Designing a nanobody against a Methylosinus polyhydroxyalkanoic acid synthase

A phenylalanine on a loop is the landmark of this site on polyhydroxyalkanoic acid synthase from Methylosinus. The site also includes a histidine on a strand and a largely hydrophobic helical stretch running from a tryptophan to an arginine.

Target sequence: MQKSIVVTVSHDLGVETARARVAAGLDQLRRDYVDKLAHSEVAWTENAADLKVGAFGHNMQARIDVLADSLRIEVWMPWILAALTGRIQSALADRAGQALRIDHRPKG

Starting nanobody sequence: EVQLVESGGGLVQPGRSLTLSCAASGFSISNEYVGWYRQAPGKQRELVAAILGDRTDYADSVKGRFTISRDNAKNSIYLQMNSLRPEDTALYYCAAFDFKRGAAYWGQGTQVTVSS

Computed backbone of the complex, before any changes:
């Protein structure tokens, strides 16, 4: 039994730059959480990544579509985690912004 | 500082019951994902039972025998283990996951041994 959520993050990097940053961010996350992950698999097809993640005794799947002006993240997660939907959406948006290194504002 | 302290483990005969307790401090468990995990010698740590809000999940091997519960007033979670089998022998850990901070907290474990 699964629940899906979708998060969209805007950017102005273009698809090539955004894809490279997403790939690097995924690699960094997998290294950072190696002791919390039972497994993680990332498979790229052009500018989309399909992920299979095992953590905390649960299996989850995700798809990241890298577009010219946005990043679309869809996550399929076990029903027990449905109460965390808002927190997961916020965390995904924050992590995506960090991986893309999006500038927040000009000086000051 | 966050602490999770397990208790209630021991040596019991097959078919008997045991209740594990986990007291949390420095962290409120009432709205967080918390669960019981176990690790038998030579095996990987596996999820036994988890609770989040009014939702629970169990490993197939323990469904119908084990029950997870939470007491928010005592900031504690429990694992009632009935009809124990030798294959339930393991070190049992309490864990809590603070998804907002990206943090995981683990207890030291309590040993359960099911043997004649």
């Amino acid at each position: 039994m699964q629940k899906s959520i979708v998060v969209t993050v805007s950017h102005d990097l273009g698809v090539e730059t955004a894809r490279a940053r997403v790939a690097a961010g995924l690699d960094q996350l997998r290294r950072d959480y190696v002791d919390k992950l039972a497994h993680s698999e990332v498979a790229w097809t052009e500018n989309a990544a399909d992920l299979k993640v095992g953590a905390f005794g649960h299996n989850m799947q995700a798809r990241i579509d890298v577009l010219a002006d946005s990043l679309r993240i869809e996550v399929w997660m076990p029903w027990i985690l449905a109460a965390l939907t808002g927190r997961i959406q916020s965390a995904l948006a924050d992590r995506a912004g960090q991986a893309l290194r999006i500038d927040h504002r000009p000086k000051g | 500082e966050v602490q999770l302290v397990e208790s209630g483990g021991g040596l019991v005969q097959p078919g008997r019951s045991l209740t594990l307790s986990c007291a949390a401090s420095g962290f409120s468990i009432s709205n967080e994902y918390v669960g019981w995990y176990r690790q038998a010698p030579g095996k990987q740590r596996e999820l036994v039972a988890a609770i989040l809000g009014d939702r629970t999940d169990y490993a197939d091997s323990v469904k119908g025998r084990f029950t997870i519960s939470r007491d928010n007033a005592k900031n504690s979670i429990y694992l009632q283990m009935n009809s124990l089998r030798p294959e339930d022998t393991a070190l049992y850990y309490c864990a809590a996951f603070d998804f907002k901070r990206g943090a995981a907290y683990w207890g030291q474990g309590t040993q359960v041994t099911v043997s004649s």

Numbering is sequential along each chain, with no antibody scheme applied. All structures and binding outcomes here are computed, not measured in a laboratory.

At the outset, the binder's Tyr37 and Phe97 meet target Phe56, and its Tyr33 hydrogen-bonds to target His58. Its Leu52, Arg55 and Asp57 gather around target Ile80, while its Glu32 forms a salt bridge with target Arg87. Each candidate adds binder mutations to the template, meaning the best design so far, and is compared with it.

1. Q: Glycine in place of Asn31 and asparagine in place of Arg55: predicted gain, loss, or wash? A: A wash, so the template stays. In CDR1, Asn31 only grazes target Arg87, leaving little for glycine to lose. In CDR2, asparagine rests against target Trp79 and Ile80 as arginine does, which suggests that this contact needs no positive charge.

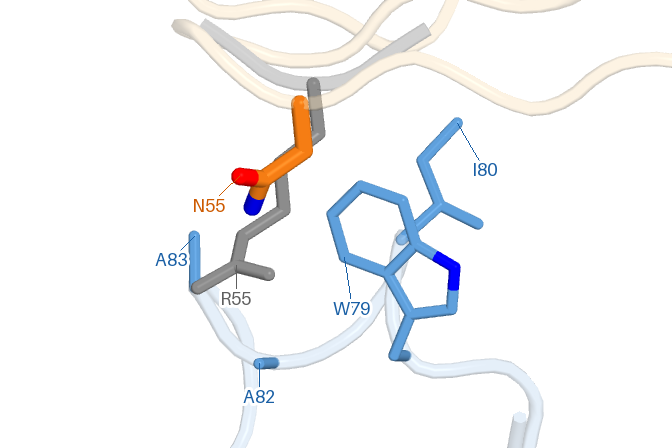
Asparagine in place of Arg55 is shown with the old side chain gray, the new one orange, and target Trp79, Ile80, Ala82 and Ala83 blue. Dashes in these pictures mark polar contacts in a single prediction; the description keeps to bonds found in a majority of the models.

2. Q: With valine in place of Tyr33, tryptophan in place of Ala50 and glutamate in place of Phe97, would binding suffer? A: Yes, it is predicted to suffer, and the template is kept. In the template, Tyr33 hydrogen-bonds to target His58, Ala50 skims target Ile80, and Phe97 lies against target Phe56. The candidate cannot be placed reliably. A lost hydrogen bond, crowding by tryptophan and a charge beside a hydrophobic ring are all plausible causes.

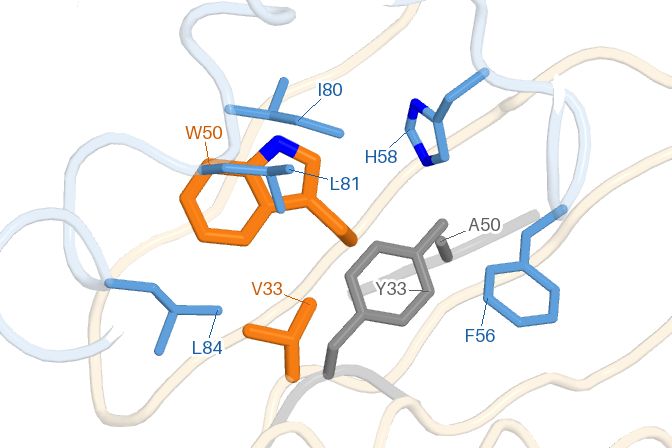
Valine in place of Tyr33 and tryptophan in place of Ala50 appear with target Phe56, His58 and Ile80.

3. Q: Do tyrosine in place of Leu52, isoleucine in place of Arg55 and valine in place of Phe97 compromise recognition? A: Yes, predicted recognition is compromised, and none is kept. The original residues cover much of the site: Leu52 meets target Ile80, Ala83 and Leu84, Arg55 meets target Trp79 and Ile80, and Phe97 meets target Phe56. No dependable pose emerges for the candidate. All the replacements offer nonpolar surface, so their shapes may be the problem.

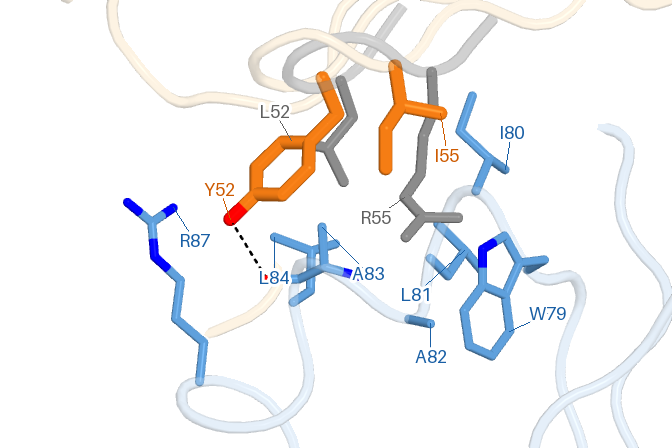
Tyrosine in place of Leu52 and isoleucine in place of Arg55 appear with target Trp79, Ile80, Ala83 and Leu84.

4. Q: With isoleucine in place of Phe97, is the candidate a stronger binder than the template, or a weaker one? A: A stronger one, by prediction, and it becomes the template. Isoleucine in CDR3 keeps the contact with target Phe56, and the binder's Ala104 and Trp106 now join it there, although its Tyr33 loses touch with target Ile80 and Leu81. The smaller, branched side chain may let its neighbours close around the target's ring.

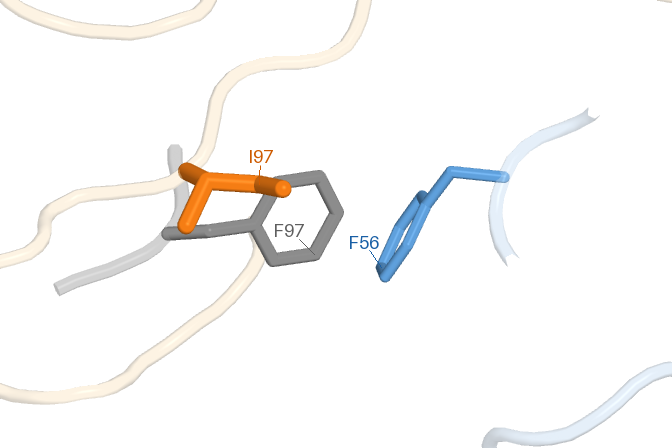
Isoleucine in place of Phe97 is shown with target Phe56.

5. Q: Valine in place of Ile51, tyrosine in place of Arg55 and methionine in place of Thr56: gain, loss, or wash? A: A computed wash, leaving the template unchanged. Positions 51 and 56 only brush target Ile80, before and after. Tyrosine keeps target Trp79 and Ile80 and adds target Ala82, while the binder's Tyr33 regains target Ile80 and its Asp57 reaches target His58. The contacts do not explain why these additions bring no benefit.

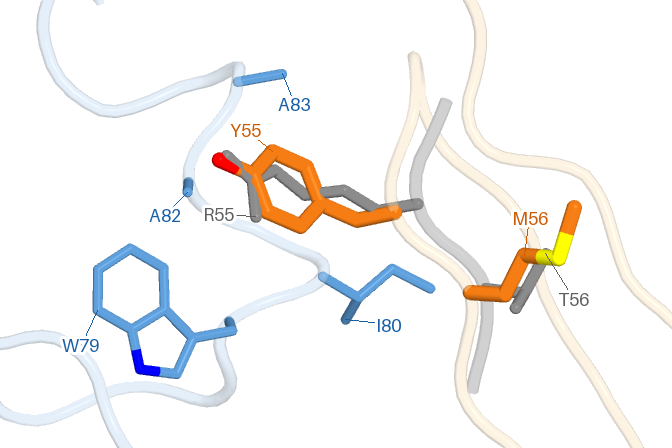
Tyrosine in place of Arg55 and methionine in place of Thr56 appear with target Trp79, Ile80, Ala82 and Ala83.

6. Q: Would binding suffer with leucine in place of Tyr33, isoleucine in place of Leu52 and methionine in place of Ile97? A: Yes, predicted binding suffers badly, and the template stands. Leucine cannot make tyrosine's hydrogen bond to target His58 and meets target Phe56 and Leu81 instead. Isoleucine trades target Leu81 for Ala83, and methionine adds target Leu37. The binder shifts, gaining a hydrogen bond from its Asn31 backbone to target Arg87 but pulling its Ala104 and Trp106 off target Phe56. The losses at the histidine and phenylalanine probably outweigh the gains.

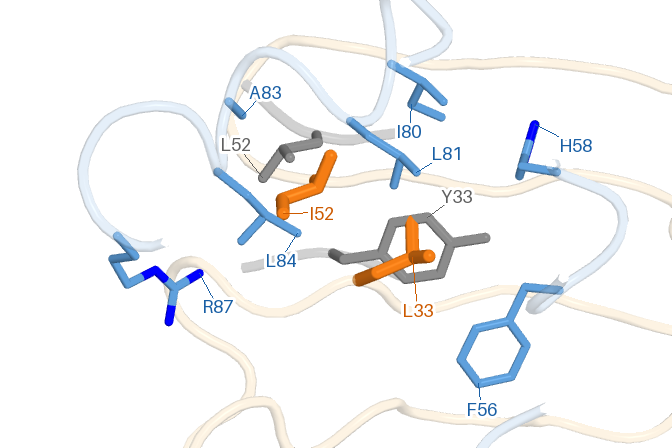
Isoleucine in place of Leu52 and leucine in place of Tyr33 appear with target Phe56, His58, Ile80 and Leu81.

7. Q: Does threonine in place of Ser28 compromise recognition? A: No, modelled recognition is unaffected, and the template stays. Neither residue makes lasting contact with the target, so the extra methyl group seems to have nothing to act on.

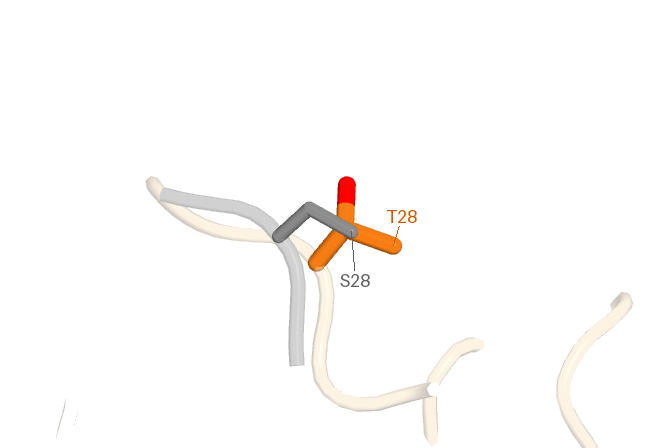
Threonine in place of Ser28 is shown, with no target residue near enough to draw.

8. Q: Does leucine in place of Gly53 make a stronger binder or a weaker one? A: Neither; it is predicted to bind equivalently and is not adopted. Glycine has no stable contact, whereas leucine just reaches target Ala83, which the binder's Arg55 now also meets. Such a light touch presumably buries too little surface to matter.

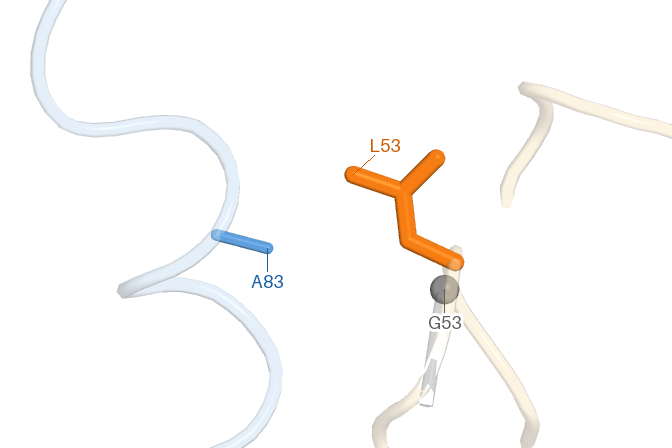
Leucine in place of Gly53 is shown with target Ala83.

9. Q: A quick check on isoleucine in place of Leu52 alone: gain, loss, or wash? A: A predicted wash, so leucine stays. Isoleucine holds target Ile80 and Leu84 and swaps target Leu81 for Ala83. The binder's Tyr33 picks up target Leu81, and its Asn31 backbone hydrogen-bonds to target Arg87. Either aliphatic side chain seems to suit this helix, which points to position 33, position 97 or the combination as the trouble in candidate 6.

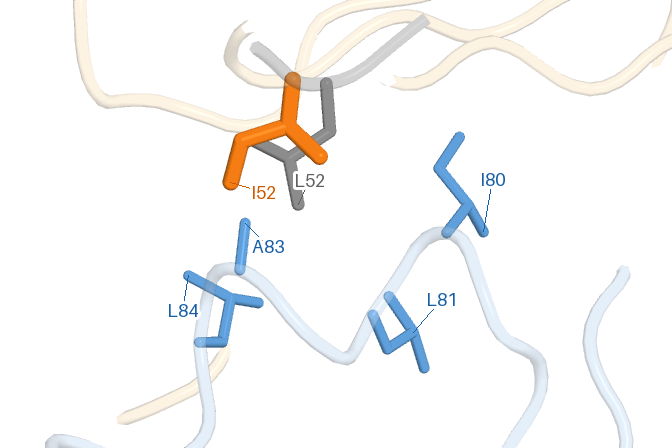
Isoleucine in place of Leu52 appears with target Ile80, Leu81, Ala83 and Leu84.

10. Q: With glycine in place of Asp54 and valine in place of Gly102, would binding suffer? A: No, it is predicted to improve, and both mutations enter the template. Gly102 has no lasting contact, but valine lies against the target's Tyr33, Lys36 and Phe56, and its backbone hydrogen-bonds to that lysine. The binder also gains the Asn31 backbone bond to target Arg87 and contacts with target Leu81 and Ala83, while its Trp106 leaves target Phe56. Position 54 stays off the target, so valine's hydrophobic foothold is the likelier cause, though neither mutation is tested alone.

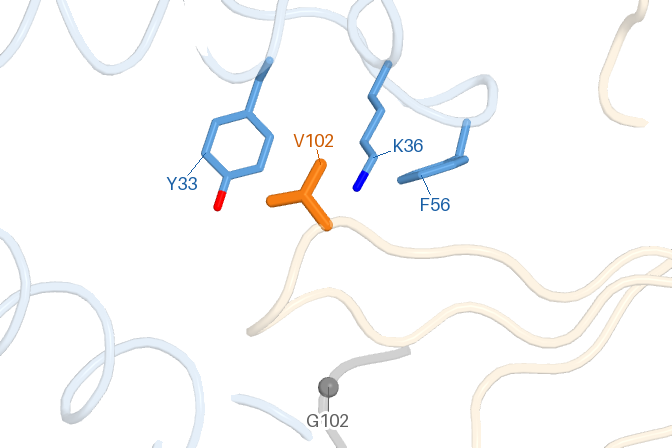
Valine in place of Gly102 appears with target Tyr33, Lys36 and Phe56, the old binder laid onto the new pose.

11. Q: Do leucine in place of Gly53 and threonine in place of Arg55 compromise recognition? A: Yes, computed recognition declines, and the template is retained. Leucine again only grazes target Ala83, while threonine keeps target Ile80 but loses target Trp79. The salt bridge and backbone hydrogen bond to target Arg87 disappear, and the binder's Leu52 leaves target Ala83. Since leucine alone is neutral on an earlier template, suspicion falls on threonine's short reach.

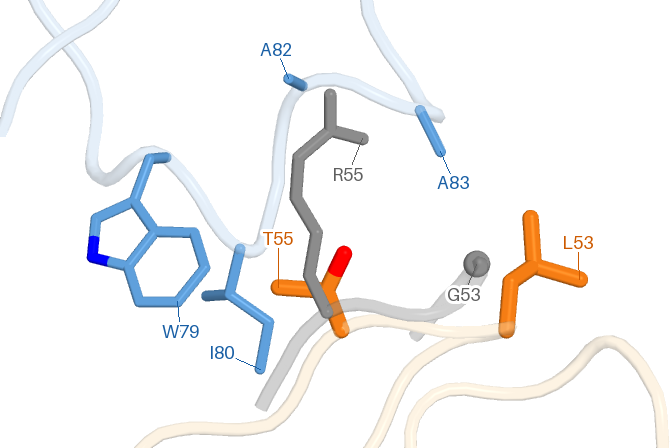
Threonine in place of Arg55 and leucine in place of Gly53 appear with target Trp79, Ile80, Ala82 and Ala83.

12. Q: Which describes the candidate with leucine in place of Val34, stronger than the template or weaker? A: Neither; its expected binding is about the same, and valine stays. Neither side chain steadily engages the target, and the nanobody appears to absorb this conservative exchange.

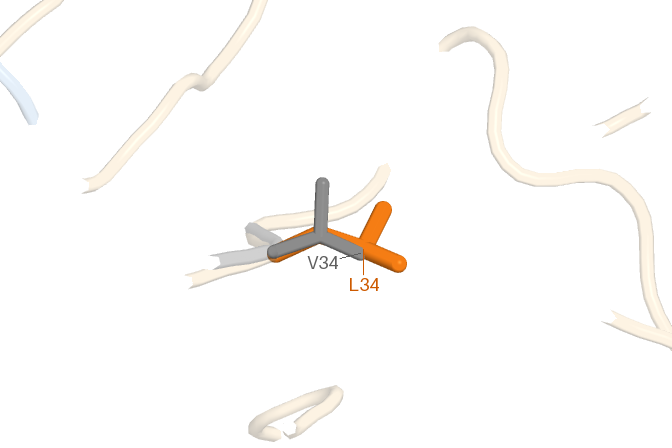
Leucine in place of Val34 is shown, with no target residue close enough to include.

13. Q: Glycine in place of Asn31 and threonine in place of Arg55: gain, loss, or wash? A: A predicted loss, so neither is carried forward. Position 31 goes from a backbone hydrogen bond with target Arg87 to a faint touch, and threonine again gives up target Trp79. Asparagine and tyrosine at position 55 both keep that tryptophan contact in neutral candidates, which suggests that it matters. Threonine is not tested alone, however, and the lost hydrogen bond may contribute.

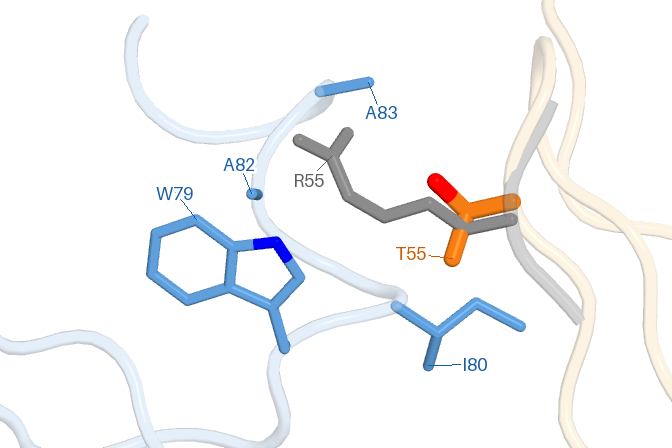
Threonine in place of Arg55 is shown with target Trp79, Ile80, Ala82 and Ala83.

14. Q: Would binding suffer with arginine in place of the binder's Tyr33? A: Yes, predicted binding falls sharply, and tyrosine stays. The tyrosine hydrogen-bonds to target His58 and nestles against it and target Ile80 and Leu81. With arginine, no trustworthy pose is found. Arginine can donate hydrogen bonds too, but its flexible, charged side chain probably cannot stand in for an aromatic ring beside these hydrophobic residues.

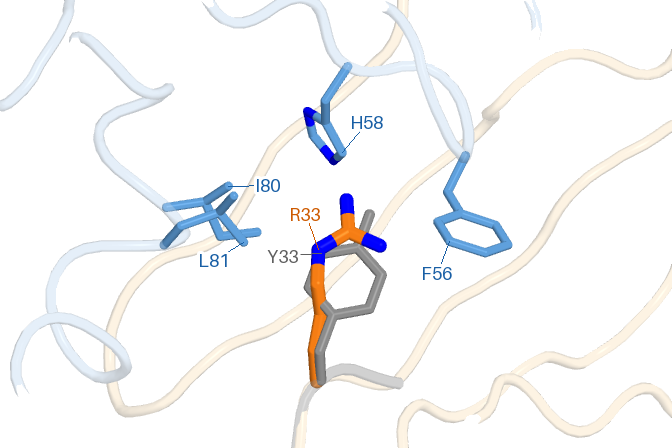
Arginine in place of Tyr33 appears with target Phe56, His58, Ile80 and Leu81, the candidate laid onto the template's pose.

15. Q: Does tyrosine in place of Glu32 compromise recognition? A: Yes, modelled recognition is compromised, and the template holds. Glutamate pairs with target Arg87, whereas tyrosine finds no stable partner. The binder's Asn31 also loses its backbone bond to that arginine, and its Lys100 leaves target Ala91. The cost could come from the missing charge pair or from accommodating a bulky ring.

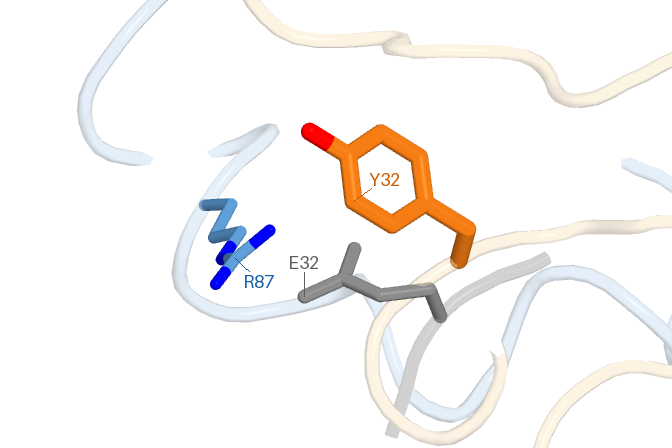
Tyrosine in place of Glu32 is shown with target Arg87.

16. Q: Is the candidate with lysine in place of Phe99 a stronger binder or a weaker one? A: A far weaker one, by prediction, and it is set aside. In the template, this CDR3 phenylalanine spans target Phe56, Leu81 and Leu84, linking the loop and the helix. The lysine candidate has no reliable pose, plausibly because burying a charge among those nonpolar side chains is costly.

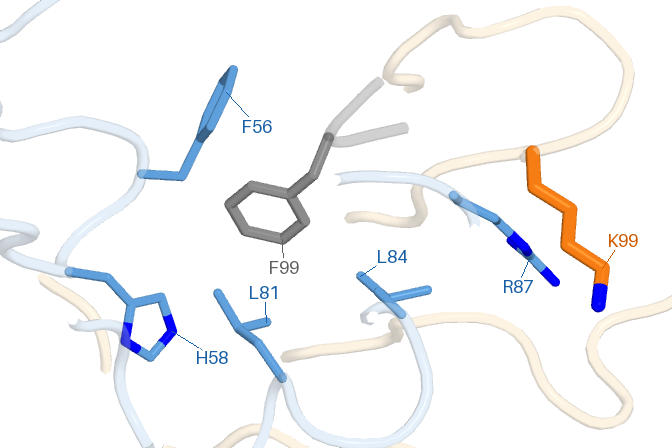
Lysine in place of Phe99 appears with target Phe56, Leu81 and Leu84, the candidate laid onto the template's pose.

17. Q: Threonine in place of Ser28, asparagine in place of Glu32 and leucine in place of Gly53: gain, loss, or wash? A: A predicted gain, and all three join the template. Position 28 remains off the target, but leucine now settles against target Ala83. The binder's Arg55 also meets that alanine and hydrogen-bonds to the backbone of target Trp79, and its Val102 reaches target Leu37. Meanwhile the salt bridge and backbone bond to target Arg87 are lost, binder Tyr33 leaves target Leu81, and binder Phe99 leaves target Phe56. The salt bridge thus appears dispensable here, hinting that bulk contributes to the loss in candidate 15. A closer CDR2 fit may explain the gain, but no single mutation can be credited, and both the threonine and the leucine are neutral alone on an earlier template.

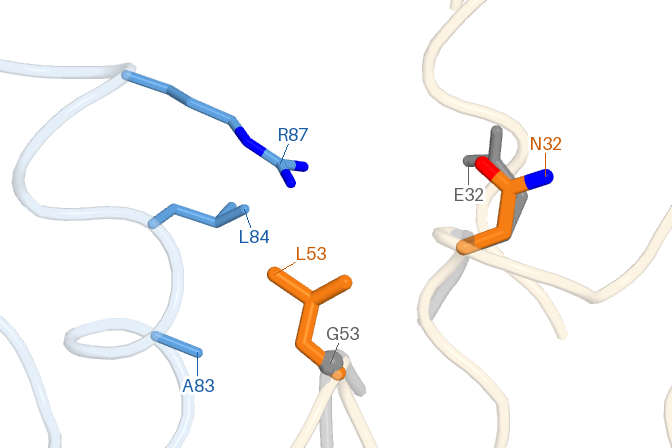
Leucine in place of Gly53 and asparagine in place of Glu32 appear with target Ala83, Leu84 and Arg87, the old binder laid onto the new pose.

Candidate 17 is the best design overall, combining Thr28, Asn32, Leu53, Gly54, Ile97 and Val102. It is predicted to bind far better than the starting nanobody, with moderate confidence in the modelled interface.

Final sequence: EVQLVESGGGLVQPGRSLTLSCAASGFTISNNYVGWYRQAPGKQRELVAAILLGRTDYADSVKGRFTISRDNAKNSIYLQMNSLRPEDTALYYCAAIDFKRVAAYWGQGTQVTVSS

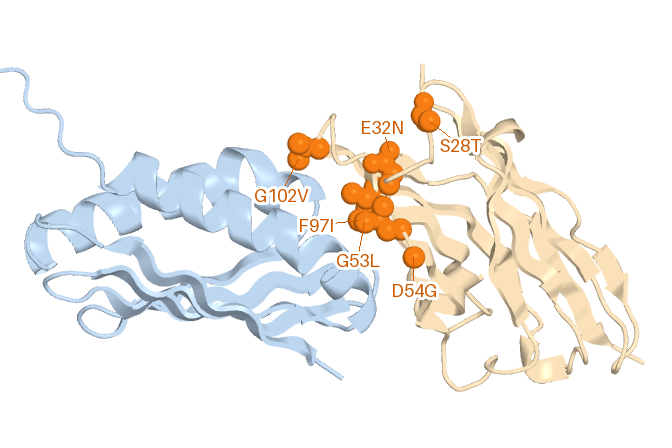
The whole final complex shows the target in pale blue and the binder in pale orange, with side chains that differ from the start as orange spheres.

The predictions favor a binder that covers both target Phe56 and the helix from target Trp79 to Leu84 with hydrophobic side chains. Around the phenylalanine, the binder uses a compact, branched Ile97 alongside Ala104, Trp106 and Tyr37, which also hydrogen-bonds to the loop's backbone. Its Val102 extends this patch to target Tyr33, Lys36 and Leu37. Along the helix, the predictions favor leucine or isoleucine at binder position 52 and a side chain at 55 that reaches target Trp79, with Leu53 fitting as part of the final combination. They also favor keeping the binder's aromatic Tyr33, for its hydrogen bond to target His58, and Phe99, for its nonpolar contact with target Leu84.

The predictions weigh against a positive charge at binder position 33 or 99, tyrosine at 32 and, less certainly, threonine at 55. A salt bridge to target Arg87 appears optional when the rest of the interface fits well.